Client: My target is a DUF427 domain-containing protein from Mesorhizobium: MQASGAISRHHAGSRHHAGQLAIEPFAGTVTVRFSDAIVAATERAKVLREEGHEPVFYIPFEDIYFDLFEKTNTTSESPPKGTASYWRVHAVGSSADDFMWAYETPDTAARAIARHGAFDPQKARIDVEPAEDKRHTPHVTE

The starting design is a 65-residue minibinder: SEYSRAKREYVILLRSYKEFLLEFGVTEESRETIAEFKERIARQQQRVEEAREEFERRGGKKNIQ

A model of the two together, with the target as the first chain:
């Protein structure tokens, strides 16, 4: 699945269709890095699950540091979700094309990820920390 | 952990910046405040990275104390 996001800018495969999309809130923290910069960090991610695909985290736009991003002319089609737009990311001394994508006007099945961005796992370091269950205090080591 | 706290503070800072931009936009009047936000964000990114390095040097699991 490493090759899917970066290489395939069109639909994730012509025979895949919107059989079952499940989009659910993720309880925890998701942090996205490029180079040494944190480009997005959220406690309100959603997980999109689609049969035959690895789960994809989607981060609300308000939790993305858009100053580091440049929208490009690249798009792709995914019939169950709609048309994806793509962004390039910039950090000191480096950049990466097609680093983030989003469905700006998603089809009905993907409405819950409107205004959310997803990141290419081949180019981003995505750290996922599930929420603390009953030990809310242990995050603070006082 | 210190790493977890630093990440949480970064999230809060990004939300504050986004809210400021939505309310006031990028204008001559907001330019100085935007610059201050960007400096704070840069400093907080550095704090998170330092905390991550310390966390991973300690094995990434716990502080014994």
């Amino acid at each position: 699945m490493q090759a899917s996001g970066a290489i395939s800018r069109h639909h994730a495969g012509s025979r895949h269709h919107a059989g079952q999309l499940a989009i659910e809130p993720f309880a925890g923290t998701v942090t996205v890095r490029f180079s040494d910069a944190i480009v997005a960090a959220t406690e309100r991610a959603k997980v999109l699950r689609e049969e035959g695909h690895e789960p994809v985290f989607y981060i609300p736009f308000e939790d993305i540091y858009f100053d580091l991003f440049e929208k490009t002319n690249t798009t792709s089609e995914s019939p169950p979700k709609g048309t994806a737009s793509y962004w390039r990311v910039h950090a000191v001394g480096s950049s990466a094309d097609d680093f983030m994508w989003a469905y700006e006007t998603p089809d009905t099945a993907a409405r819950a990820i409107a205004r959310h961005g997803a990141f290419d796992p081949q180019k981003a370091r995505i750290d996922v920390e599930p929420a603390e269950d009953k030990r809310h205090t242990p995050h603070v080591t006082e | 952990s210190e790493y977890s706290r630093a990440k949480r503070e970064y999230v809060i800072l990004l939300r504050s910046y986004k809210e400021f931009l939505l309310e006031f936009g990028v204008t001559e009047e907001s330019r100085e405040t935007i610059a201050e936000f960007k400096e704070r964000i840069a400093r907080q990114q550095q704090r998170v990275e330092e905390a991550r390095e310390e966390f991973e040097r300690r094995g990434g699991k716990k502080n014994i104390q």

How does it sit?

Consultant: Every structure and outcome here is computed, with nothing measured in a lab. Two helices face the target. On the first, Tyr10, Val11, Leu14 and Tyr17 cover a patch formed by the target's Ile38, Ala41 and Tyr65, joined by Ile41, Gln45 and Val48 from the second. Salt bridges surround this patch, mostly to acidic target residues.

Client: Glu56, on the second helix, forms a salt bridge with target Arg125. Quick sanity check on E56V: gain, loss, or wash?

Consultant: A predicted wash, so the start remains the working design. Valine finds no steady partner, but binder Arg52 also stops sitting near target Arg125, so losing a repulsion may offset losing the bridge.

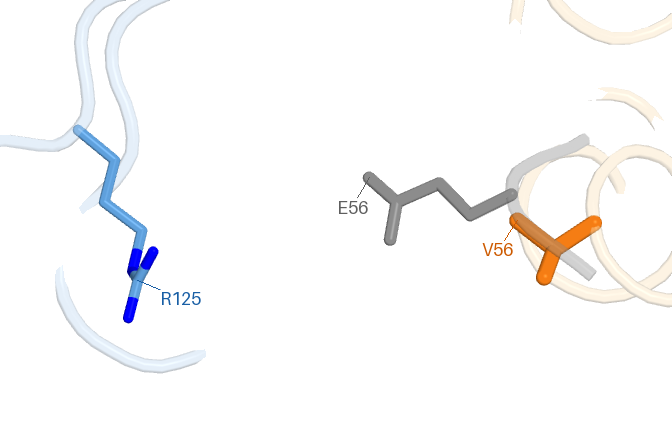
E56V beside target Arg125, with the old side chain gray, the new one orange and target residues blue. Only one of the repeated predictions is pictured each time, with dashes for its possible hydrogen bonds; a bond that most other predictions lack is treated as absent in the text.

Client: Ile12, on the first helix, has no steady target contact. Is I12R expected to increase affinity?

Consultant: Yes, an increase is expected, and I12R is kept. Arg12 has no steady contact either, so the effect may be indirect. Binder Ser4 gains a hydrogen bond to target Glu129, Gln45 settles against target Ile38, and Arg8 trades its salt bridge with target Glu43 for packing.

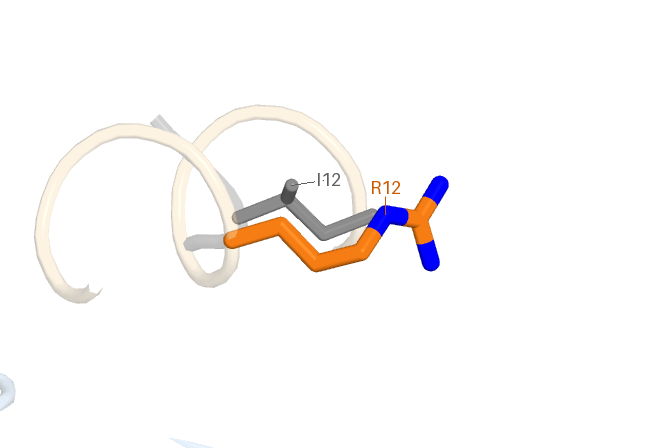
I12R, with no target residue close enough to draw.

Client: Leu14, on the first helix, rests against target Tyr65. Would you classify L14P as enhancing, neutral, or detrimental?

Consultant: Strongly detrimental in the prediction, so leucine stays. No reliable pose emerges. Proline lacks the backbone NH that a helix uses for hydrogen bonding, and probably distorts this one.

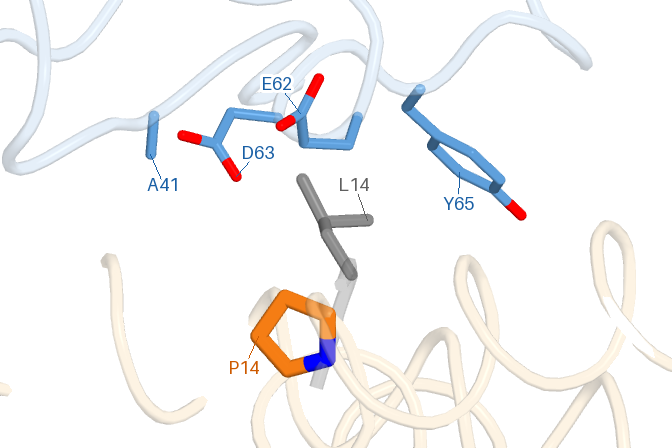
L14P overlaid on the earlier pose, with target Ala41, Glu62, Asp63 and Tyr65.

Client: Val11 on the first helix touches target Ala41 and Thr42. Gln45 on the second touches target Ile38 and hydrogen-bonds to its backbone, while Ile64 in the tail has no steady partner. What do V11R, Q45V and I64Y together do to binding?

Consultant: They are predicted to impair it severely, and none is kept. The binder cannot be placed with confidence. Arginine may crowd the patch, and valine cannot make glutamine's hydrogen bond, but no single edit can be blamed.

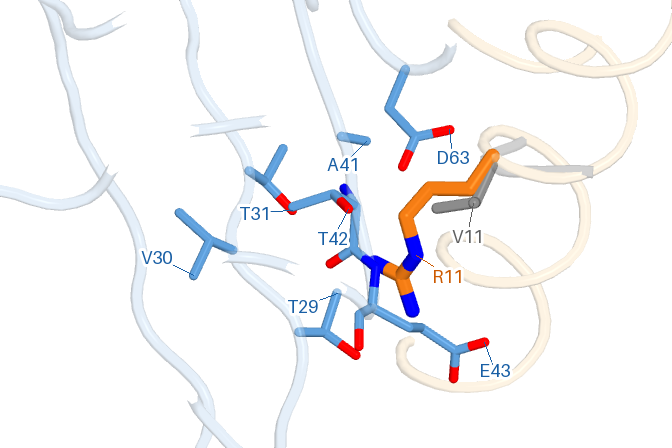
V11R overlaid on the earlier pose, near target Thr31, Ala41, Thr42 and Glu43.

Client: Lys7, on the first helix, touches target Thr29 and pairs with Glu129. How do you rate K7R?

Consultant: Harmful, most likely, going by the prediction, so lysine stays. Arginine keeps the salt bridge and lies against target Thr29, Thr31 and Glu129, but the pose shifts. Its broader tip may fit only by moving the binder.

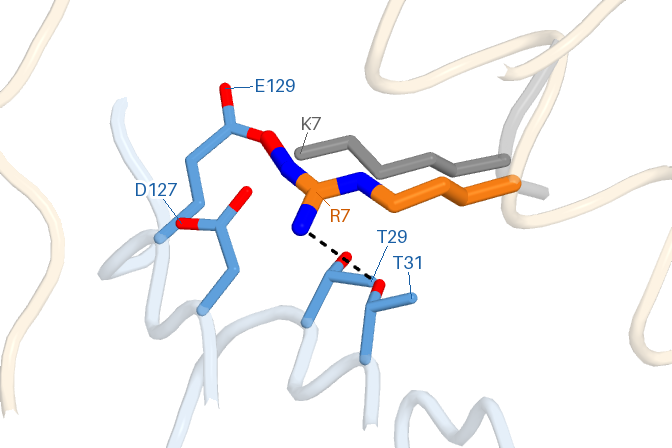
K7R with target Thr29, Thr31, Asp127 and Glu129.

Client: Tyr10, on the first helix, covers target Ile38 and Ala41 and hydrogen-bonds to the Ile38 backbone. Is the Y10L variant a weaker or stronger partner?

Consultant: Stronger, as modelled, and Y10L joins the working design. Leucine loses the hydrogen bond but keeps both packing partners, and binder Lys7 now reaches target Thr31. Nonpolar fit seems to matter more here than the hydroxyl.

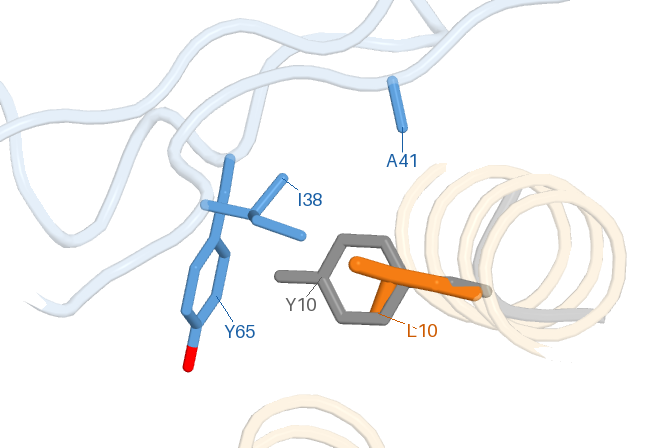
Y10L with target Ile38, Ala41 and Tyr65.

Client: Tyr3, early in the first helix, hydrogen-bonds to target Arg33. Is Y3I a gain, loss, or wash?

Consultant: A large predicted loss, so tyrosine stays. The pose becomes uncertain. Isoleucine has neither the reach nor the polar tip, which this charged part of the target may require.

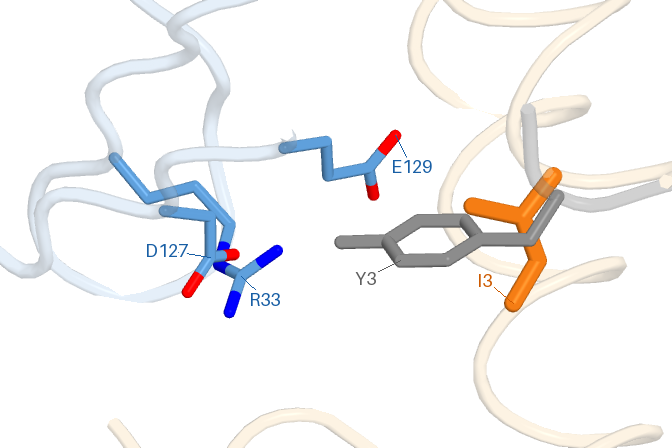
Y3I with target Arg33, Asp127 and Glu129.

Client: Gln45 still touches target Ile38 and bonds to its backbone. Should Q45D increase affinity?

Consultant: No, a large decrease is expected, and the edit is dropped. There is no dependable pose. Aspartate cannot donate a hydrogen bond as an amide can, and burying its charge beside target Ile38 is probably costly.

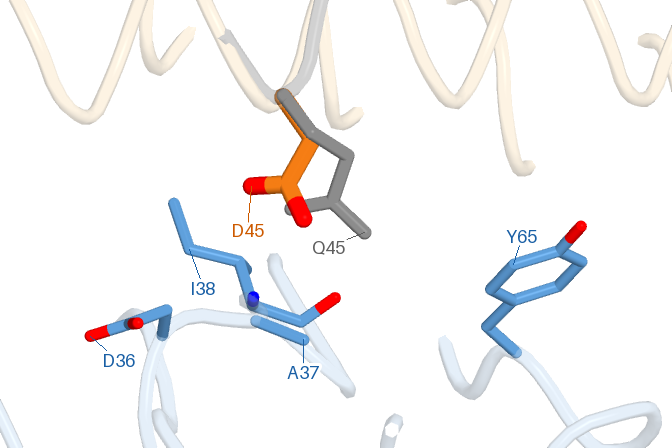
Q45D overlaid on the earlier pose, with target Asp36, Ala37, Ile38 and Tyr65.

Client: At that same glutamine against target Ile38, how would you classify Q45N?

Consultant: Enhancing, by the prediction, so it is carried forward. Asparagine keeps both interactions with target Ile38 and adds packing against Ala37, while binder Val11 reaches target Glu43. Since asparagine and aspartate are nearly the same size, the neutral amide looks like the important feature.

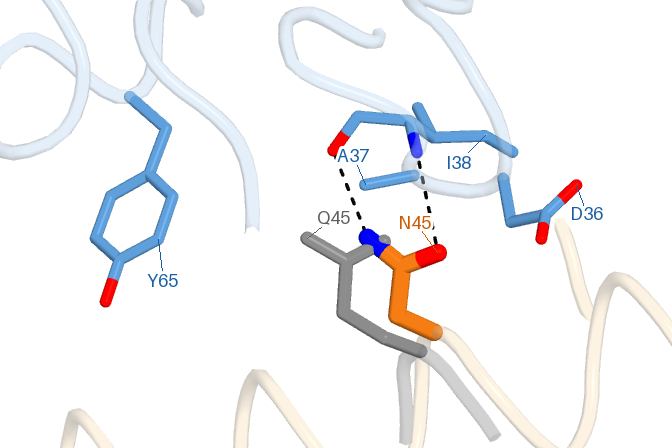
Q45N with target Asp36, Ala37, Ile38 and Tyr65.

Client: Val11 now touches target Ala41, Thr42 and Glu43, Asn45 meets target Ala37 and Ile38, and Lys62 in the tail has no steady contact. Explain what V11A, N45Q and K62P do together.

Consultant: They enhance predicted binding, and all enter the working design, returning position 45 to glutamine. Ala11 keeps target Ala41 and Thr42, Gln45 holds target Ile38, and Pro62 just grazes target Asp127. Binder Arg12 gains a salt bridge to target Glu43, Arg15 meets target Glu62, and Asn63 forms a backbone-to-backbone hydrogen bond with target Val128. Alanine may let the helix settle and proline may steady the tail, but their shares cannot be separated.

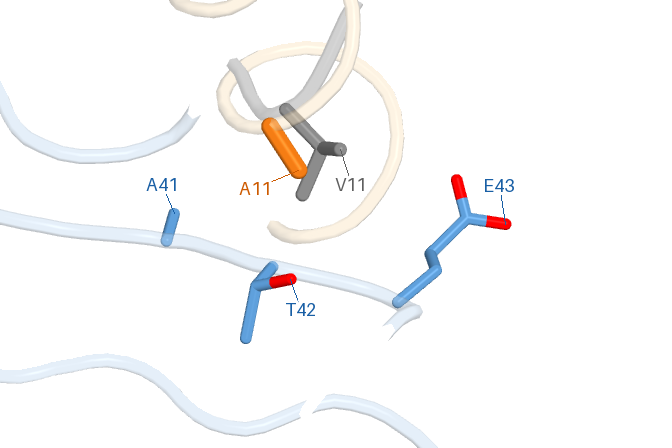
V11A with target Ala41, Thr42 and Glu43.

Client: Lys38, on the second helix, makes a salt bridge with target Asp67. How does K38R rate?

Consultant: Most likely neutral, as computed, so lysine stays. Arginine makes the same bridge, suggesting that either positive side chain serves.

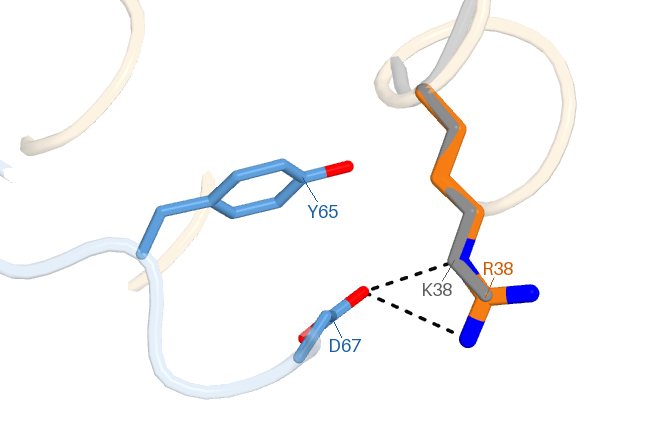
K38R with target Tyr65 and Asp67.

Client: Arg8, on the first helix, leans against target Glu43. Is the R8K variant weaker or stronger?

Consultant: Apparently neither in the prediction, and arginine stays. Lysine touches the same residue, presumably because it offers a similarly long, positive side chain.

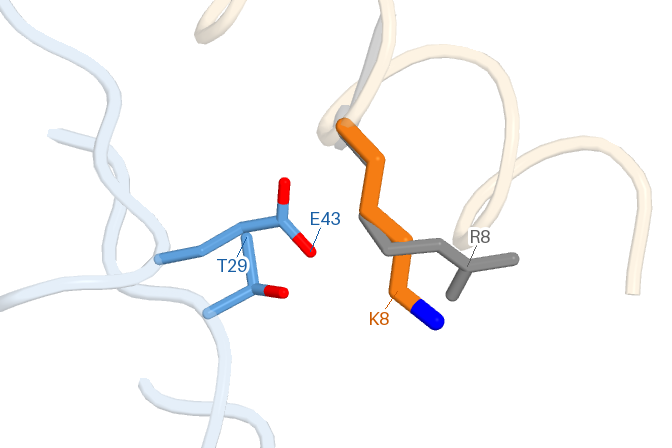
R8K with target Thr29 and Glu43.

Client: Gln65, at the tail's tip, touches target Phe57, Ile126 and Val128, with a backbone-to-backbone hydrogen bond to Ile126. Quick check on Q65F: gain, loss, or wash?

Consultant: A computed wash, so it is not adopted. Phenylalanine keeps those contacts and adds target Pro55. The tail's hold may depend mainly on its backbone, which both residues supply.

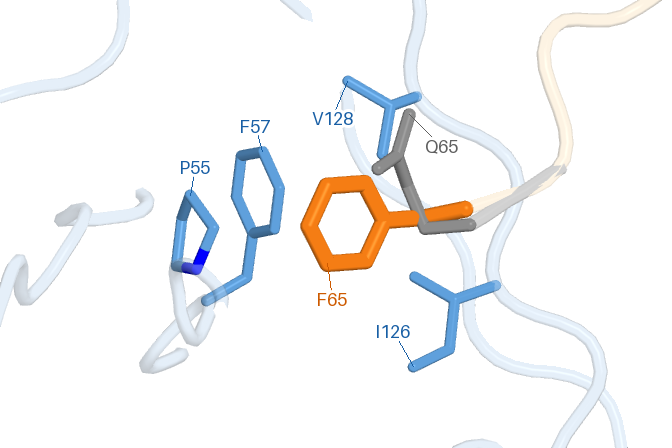
Q65F with target Pro55, Phe57, Ile126 and Val128.

Client: Ile41, on the second helix, sits against target Tyr65. Is I41R expected to raise affinity?

Consultant: No, a steep decrease is expected, and isoleucine stays. Arginine still touches target Tyr65 and adds a hydrogen bond to the Ile38 backbone. Binder Tyr3 bonds to target Arg33 and Ile64 meets target Ile126, while Lys7 leaves target Thr31. Those contacts don't explain the drop, though burying a charge in a nonpolar patch might.

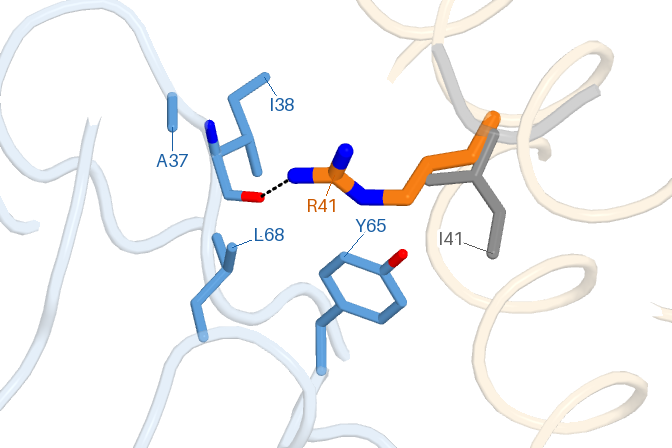
I41R with target Ala37, Ile38, Tyr65 and Leu68.

Client: Ala11 lies against target Ala41 and Thr42. Is A11L enhancing, neutral, or detrimental?

Consultant: Markedly detrimental, as modelled, so alanine stays. Leucine keeps both partners, but binder Leu10 loses target Ala41. The salt bridges from Lys7 to target Asp127 and Arg12 to target Glu43 also go, although Arg8 gains one to Glu43. A space that accepts alanine or valine is probably too tight for leucine.

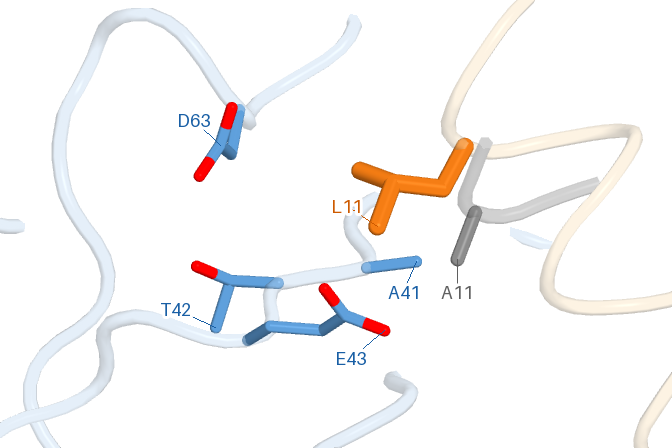
A11L with target Ala41, Thr42, Glu43 and Asp63.

Client: Lys18, on the first helix, touches target Glu62. What does K18G do to binding?

Consultant: It leaves predicted binding about unchanged, and is not kept. Glycine only brushes target Glu62, and binder Arg15 loses its packing there too, so these contacts seem to contribute little.

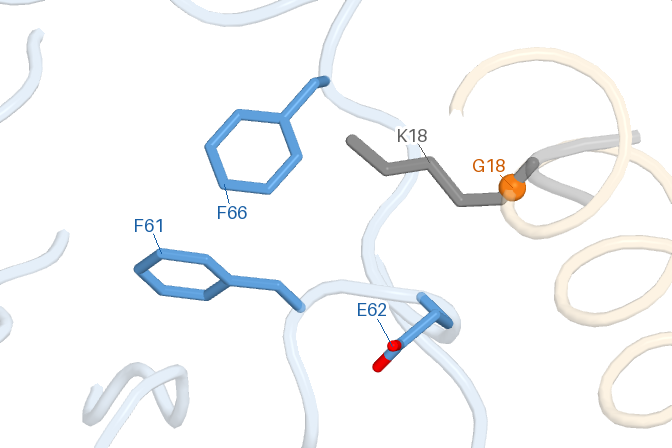
K18G with target Phe61, Glu62 and Phe66.

Client: Leu14 now nestles among target Ala40, Ala41 and Tyr65. How would you rate L14A?

Consultant: Very harmful, most likely, so leucine stays. The prediction gives no trustworthy pose. Alanine suits helices well, which points to lost nonpolar packing, a loss that proline probably suffers too.

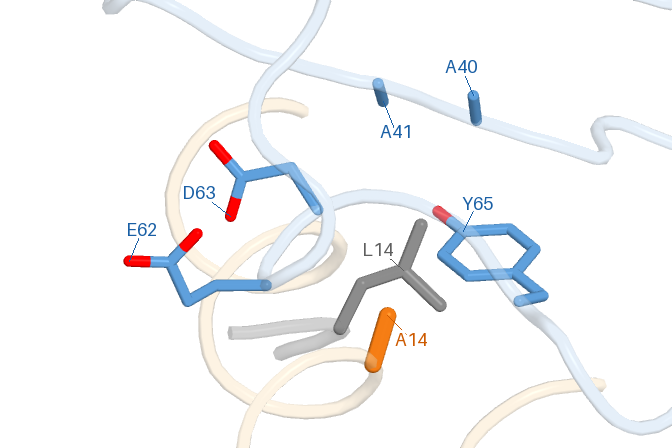
L14A with target Ala40, Ala41, Glu62, Asp63 and Tyr65.

Client: Lys7 now touches target Thr31 and bridges both Asp127 and Glu129. Is the K7Y variant a weaker or stronger partner?

Consultant: Far weaker, it appears from the prediction, so lysine stays. No convincing pose forms. Tyrosine removes the charge behind both bridges, and its ring may fit poorly where even arginine is disfavored.

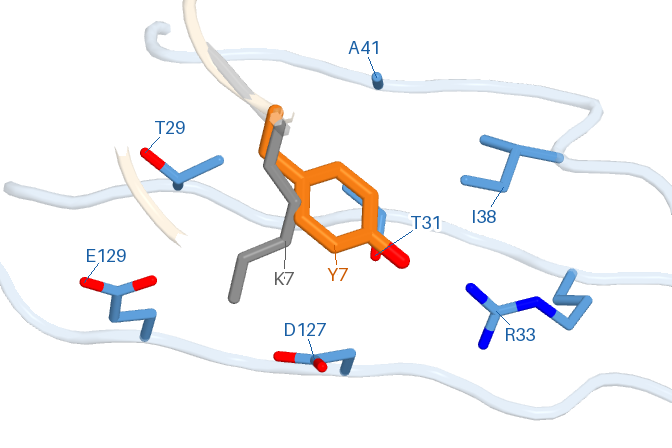
K7Y overlaid on the earlier pose, near target Thr29, Thr31, Asp127 and Glu129.

Client: Which design comes out best overall?

Consultant: The working design with Y10L, V11A, I12R and K62P, which ranks far above the start and has a confidently predicted interface: SEYSRAKRELARLLRSYKEFLLEFGVTEESRETIAEFKERIARQQQRVEEAREEFERRGGKPNIQ

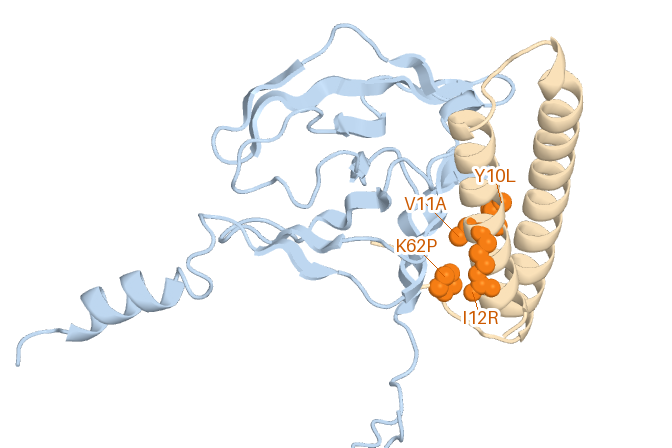
The final complex, with the target pale blue, the binder pale orange and side chains that differ from the start as orange spheres.

Client: So what does this target want from a binder?

Consultant: The predictions favor nonpolar cover over the target's Ile38, Ala40, Ala41 and Tyr65, supplied by binder Leu10, Leu14 and Ile41, with a small residue at 11. They favor a neutral amide at 45, glutamine or asparagine, to bond with the target's Ile38 backbone. Near target Asp127 and Glu129, they prefer lysine at 7 and tyrosine at 3. Arginine is favored at 12, and the best design also lays its tail's backbone along target Ile126 and Val128.

Binder positions 8, 18, 38, 56 and 65 tolerate the edits tried. The predictions argue against proline or alanine at 14, bulk at 11, arginine at 41, aspartate at 45, isoleucine at 3, and arginine or tyrosine at 7.